Designing a nanobody against acylphosphatase

A glutamate sits on a helix of this alphaproteobacterial acylphosphatase, its negative charge right beside a greasy patch where the helix meets a sheet. Our binder, a nanobody, has to negotiate both. Every structure and outcome here comes from computation, and none has been measured at the bench.

The target sequence: MSVRVIVRGHVQGVGFRAWTAATARSYQLSGWVRNRSDGTVEAIFHGDKDDVSAMLEACEDGPLAARVQAIDTETIDSGQIEPGFRQKPTLMTA

The starting nanobody: DVQLQASGGGSVQAGGSLRLSCVASQNISNFLMMGWYRQVPGSQRERVALILADDLIYAGSVEGRFTISRDNAKNSIYLQMNNLKPEDSAVYYCRALYRGFYWGQGTQVTVSS

Numbering runs sequentially along each chain, without an antibody scheme. That glutamate is target E57, which meets the nanobody's framework residues Y37 and R47. The binder's CDR1 and CDR3 loops reach toward the target strand running from Q69 to T75, while CDR2 lies by target M1 and K49. Each mutant is built on the running best and compared with it.

What happens with R99T+F101Y in CDR3? Binder R99 makes a backbone hydrogen bond to target I71 and a salt bridge to D72, though it lies near the like-charged R8. Binder F101 rests on target L56, E57 and E60. The mutant ranks far lower, with no dependable pose, and either mutation could be responsible.

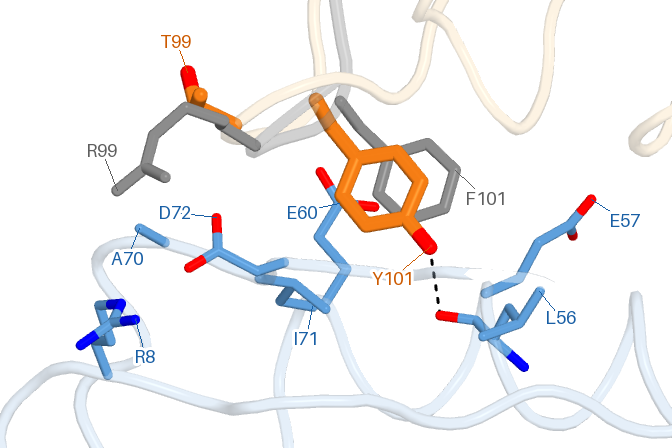
R99T+F101Y by target R8, L56, E57, E60, I71 and D72, with old side chains gray, new ones orange and target residues blue. In every panel, a dashed line is a polar contact in that particular model; some don't hold up in repeat predictions, and the text doesn't count them.

How about L52G+R99K, which keeps the positive charge facing target D72? Binder L52, in CDR2, lies against target M1, K49 and S53. This pair ranks far lower and cannot be placed confidently. Glycine may leave a hollow where leucine was, although the lysine could contribute too.

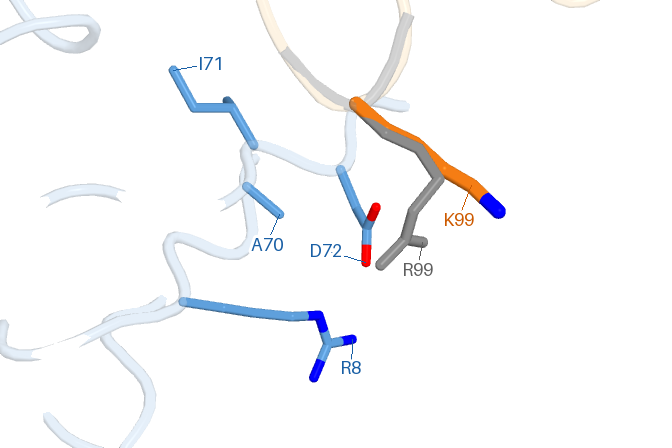
R99K laid onto the earlier pose, near target R8, I71 and D72.

Can branching closer to the backbone serve, as in L32I+L52T? Binder L32, in CDR1, touches target V3 and T73, and L52 covers M1. The ranking falls a long way, and the pose is uncertain. Neither replacement reaches as far as leucine, which may matter at either position.

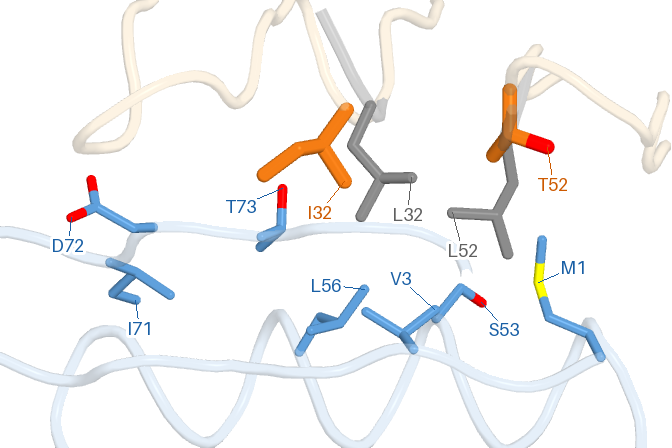
L32I+L52T laid onto the earlier pose, near target M1, V3, S53 and T73.

What does L32F+F101Y do? It replaces the leucine on target V3 and T73 and adds a hydroxyl to the ring over the helix. The mutant ranks about level, so the starting design stays. F32 extends to target L56, E74 and T75, and Y101 hydrogen-bonds to the backbone of target L56, but binder M33 and L52 give up some packing. Gains and losses may be cancelling.

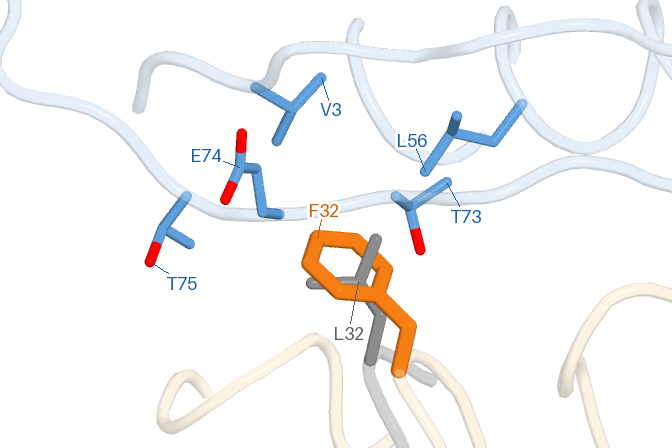
L32F with target V3, L56, T73, E74 and T75.

Is there room for the rings of L50F+L97F? Binder L50 only grazes target S53, and binder L97 skims target L56, I71 and T73. The result ranks lower and yields no reliable pose. Light contact need not mean empty space, and one or both rings may crowd their neighbours.

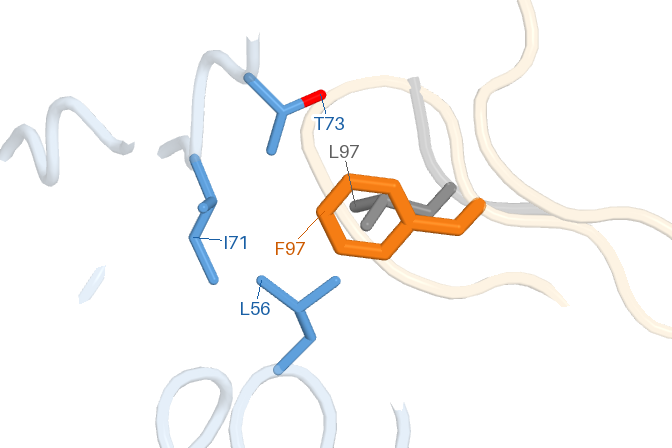
L97F beside target L56, I71 and T73.

Where does L56Y+R95N land? The binder's L56, in CDR2, bonds to target K49 through its backbone, while R95 in CDR3 forms salt bridges with target E57 and E60. It lands far lower in the ranking, without a trustworthy pose. Asparagine is short and neutral, so losing those bridges is a plausible cause, though the tyrosine is not cleared.

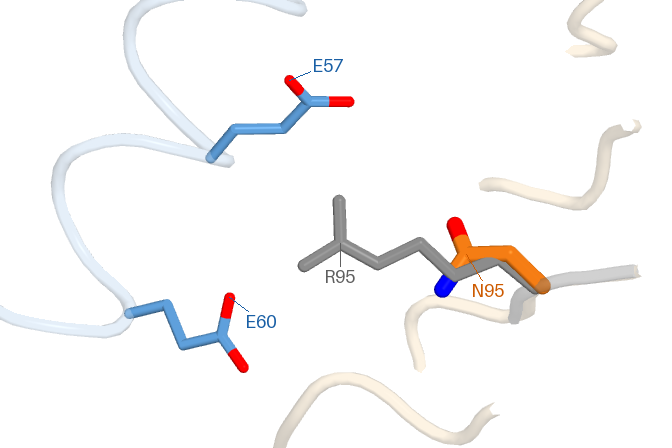
R95N laid onto the earlier pose, facing target E57 and E60.

What would you expect of A53W+R99Y? Binder A53 in CDR2 brushes target M1 and T75, and R99 pairs with D72. With both made aromatic, the design ranks far lower and its placement is unclear. Bulk at either position could be the trouble.

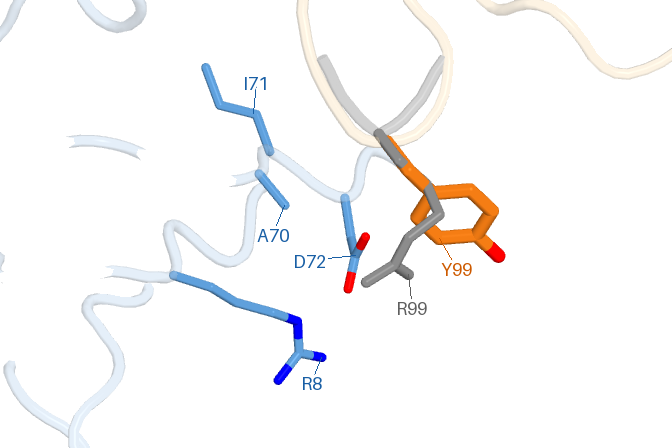
R99Y near target R8, I71 and D72.

And L32F alone, exchanging the leucine on target V3 and T73? It ranks higher and becomes the running best. The ring keeps those partners and adds target L56, E74 and T75, while binder M33 slips off S53. Phenylalanine probably fills the space between helix and sheet more completely. The comparison also suggests that F101Y offsets this gain when the two are combined.

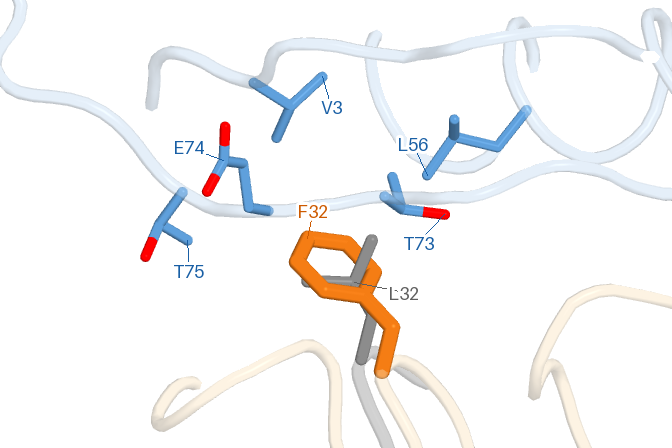
L32F against target V3, L56, T73, E74 and T75.

How does D55E+R99G fare? Binder D55 in CDR2 leans on target K49, and R99 lies between the opposite charges of target D72 and R8. The mutant ranks higher, and both mutations carry forward. The longer E55 forms a salt bridge with K49 and touches M1. G99 keeps the backbone bond to I71 while shedding both the attraction to D72 and the repulsion from R8. Binder R47 loses its bridge to E57, and L52 its contact with K49. Either mutation may drive the gain, but arginine at 99 is evidently dispensable here.

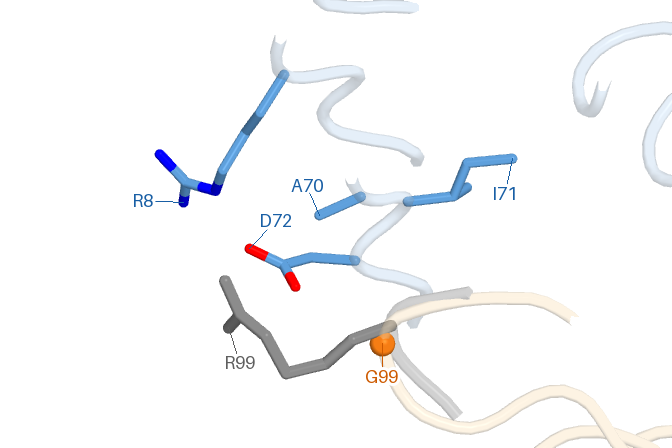
R99G near target R8, A70, I71 and D72.

What comes of L50P+L52M? Binder L50 lightly touches target S53 and E57, and L52 now rests on M1 and S53. The pair ranks far lower, with no convincing pose. Methionine remains greasy, whereas proline removes a backbone hydrogen-bond donor and may distort the start of CDR2, but their effects cannot be separated.

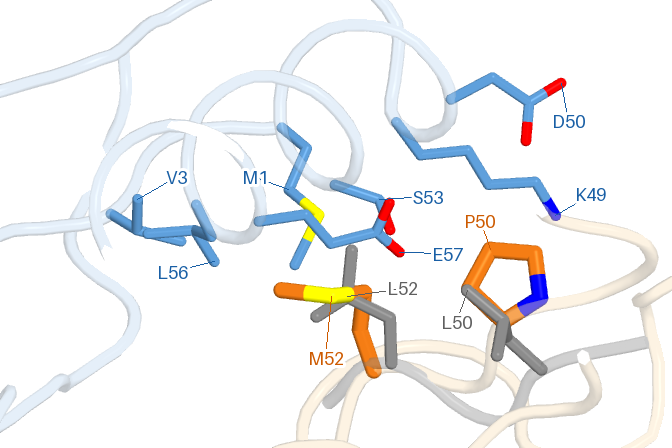
L50P+L52M near target M1, K49, S53 and E57.

Does the side chain matter in binder L56E, given that this leucine holds target K49 by its backbone? It does, since the mutant ranks lower. The backbone bond survives, and target E57 even regains packing from binder M33 and a salt bridge from R47. The contacts do not explain the drop.

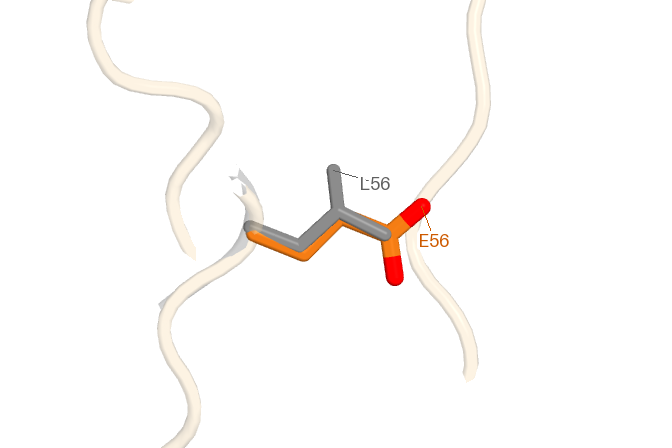
Binder L56E, with no target residue close enough to draw.

What about R95P+G100D in CDR3? Binder R95 bridges target E57 and E60, and G100 just reaches I71. This mutant ranks far lower, and no pose is credible. Proline gives up the positive charge and aspartate adds a negative one, both plausibly unwelcome by an acidic helix, and either could reshape the loop.

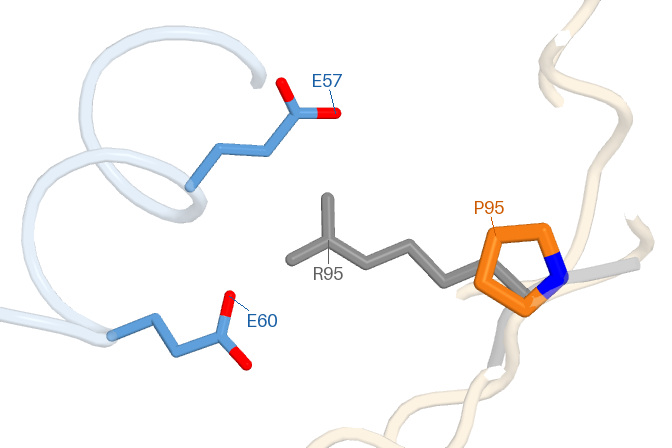
R95P laid onto the earlier pose, facing target E57 and E60.

Will G100A register, adding a methyl where the binder hardly meets target I71? It ranks higher and joins the running best. Alanine makes only glancing contact with target Q69 and I71, too little to account for the gain. It may instead restrain a flexible turn.

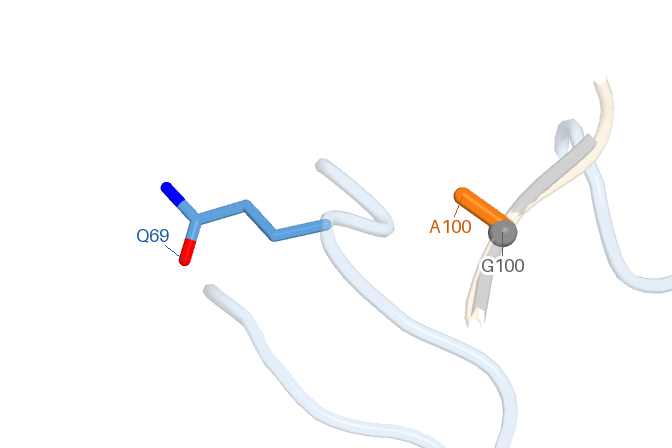
G100A beside target Q69.

How does F32Y+F101L compare? Binder F32 covers target V3, L56 and T73 through T75, and F101 covers target L56, E57, E60 and now I71. The mutant ranks far lower and has no secure pose. A hydroxyl may be hard to bury at 32, or leucine may cover too little at 101.

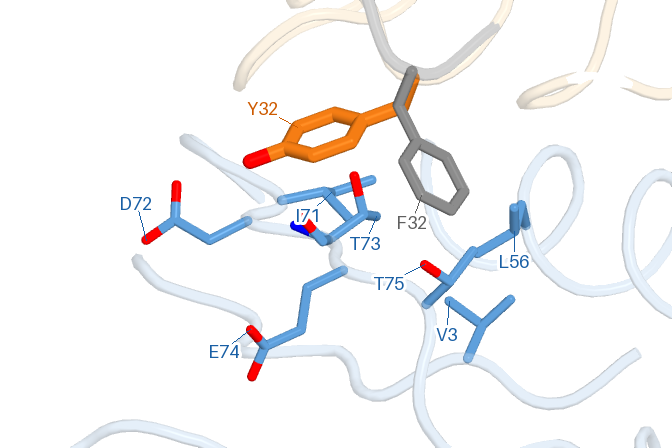
F32Y laid onto the earlier pose, among target V3, L56, T73 and T75.

Can a small polar residue stand in, with L52S replacing the leucine on target M1 and S53? The ranking drops far lower. Serine does hydrogen-bond to S53, but binder R47 loses its own bond there, F32 leaves T75, and E55 leaves M1. This single mutation suggests that position 52 needs nonpolar bulk, in keeping with the glycine and threonine mutants.

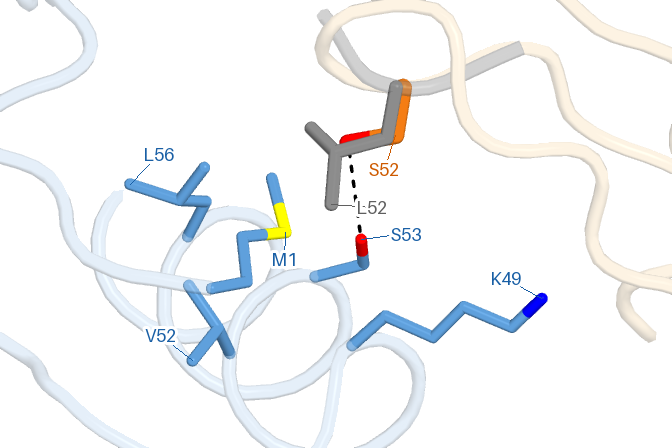
L52S among target M1, K49, V52, S53 and L56.

What follows from L50I+L52F? Binder L50 is at the fringe of target S53 and E57, with L52 on M1 and S53. This one ranks higher, and both mutations are kept. F52 adds target V52 and L56, binder A53 settles onto M1, and I50 only grazes S53. The ring's wider coverage is the likelier explanation, although it is not tested alone.

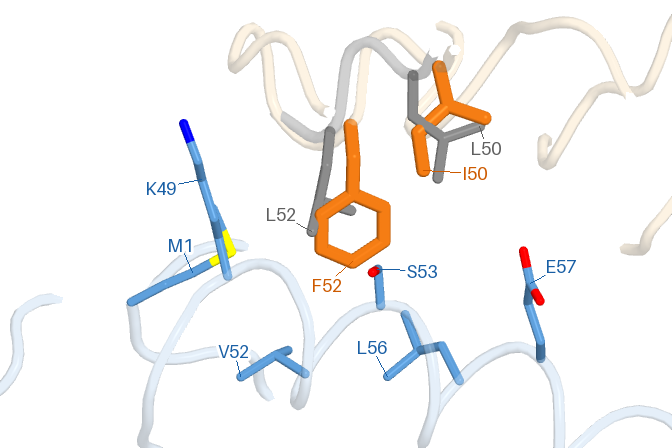
L50I+L52F by target M1, V52, S53, L56 and E57.

What of I50N+A53W, replacing the binder's light touch on target S53 and its methyl on M1? The design ranks far lower. N50 scarcely meets target S53 and E57, W53 lies on T75 instead of M1, and binder E55 also loses M1. Tryptophan may push CDR2 out of place, or asparagine may support the loop poorly.

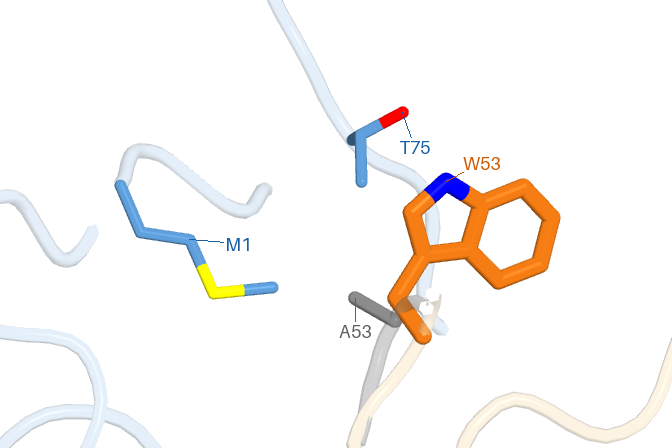
A53W with target M1 and T75.

How do we judge L56N+F101L? Binder L56 supplies the backbone bond to target K49, and F101 spans the helix and target I71. The pair ranks far lower, leaving the pose in doubt. Both mutants carrying F101L fall sharply, but binder position 56 is sensitive on its own, so the blame stays unassigned.

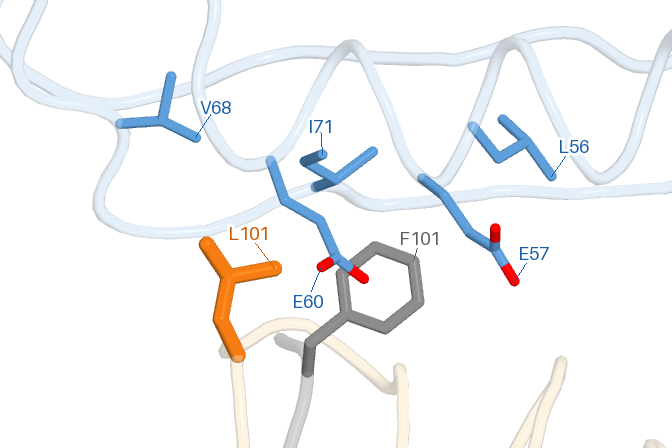
F101L near target L56, E57, E60 and I71.

And F32S+F101V, which shrinks the binder's two rings flanking target L56? It ranks lower. S32 hydrogen-bonds to target T73 but leaves V3, L56 and E74, and V101 retains only E60. Binder M33 picks up target S53 and L56, and R47 bonds to the S53 backbone, yet A53 loses M1 and R95 its bridge to E57. The new contacts apparently cannot replace the lost aromatic packing.

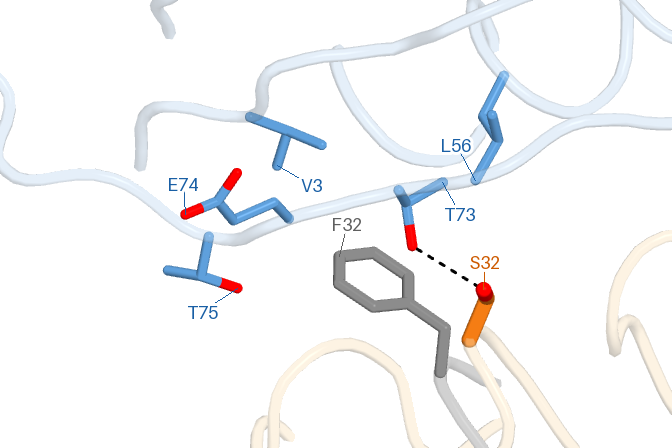
F32S near target V3, L56, T73, E74 and T75.

The best design overall carries L32F+L50I+L52F+D55E+R99G+G100A. It ranks far higher than the start, and its predicted interface is confident.

The final sequence: DVQLQASGGGSVQAGGSLRLSCVASQNISNFFMMGWYRQVPGSQRERVAIIFADELIYAGSVEGRFTISRDNAKNSIYLQMNNLKPEDSAVYYCRALYGAFYWGQGTQVTVSS

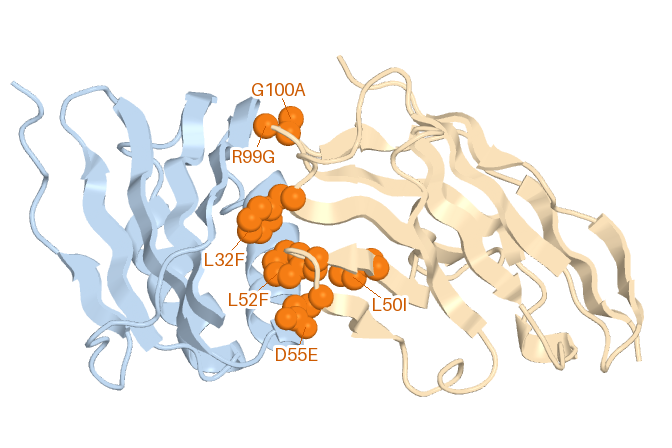
The final complex, with the target pale blue, the binder pale orange and side chains differing from the start as orange spheres.

So what does this target want? The predictions favor phenylalanines at binder positions 32, 52 and 101, surrounding target L56 and reaching V3, M1 and I71 respectively. The evidence for a gain is cleanest at 32. Around that core they favor matched charges and hydrogen bonds: binder R95 against target E57 and E60, R47 against S53 and E57, Y37 against E57, and E55 against K49. Binder Y37 and R47 are never varied, so their case rests on the modelled contacts.

Backbone bonds hold the edges, from binder G99 to target I71 and from binder L56 to target K49. The predictions favor keeping that leucine and the neighbouring I57, which packs on target K49 and D50, along with an aliphatic residue at binder 50 and alanine at 53 and 100. They disfavor small polar residues at 52, glutamate at 56 and tyrosine in place of F101. Less certainly, since these mutations come in pairs, they warn against removing R95, shrinking the rings at 32 and 101, placing proline at 50, or crowding 50, 53 and 97 with aromatics.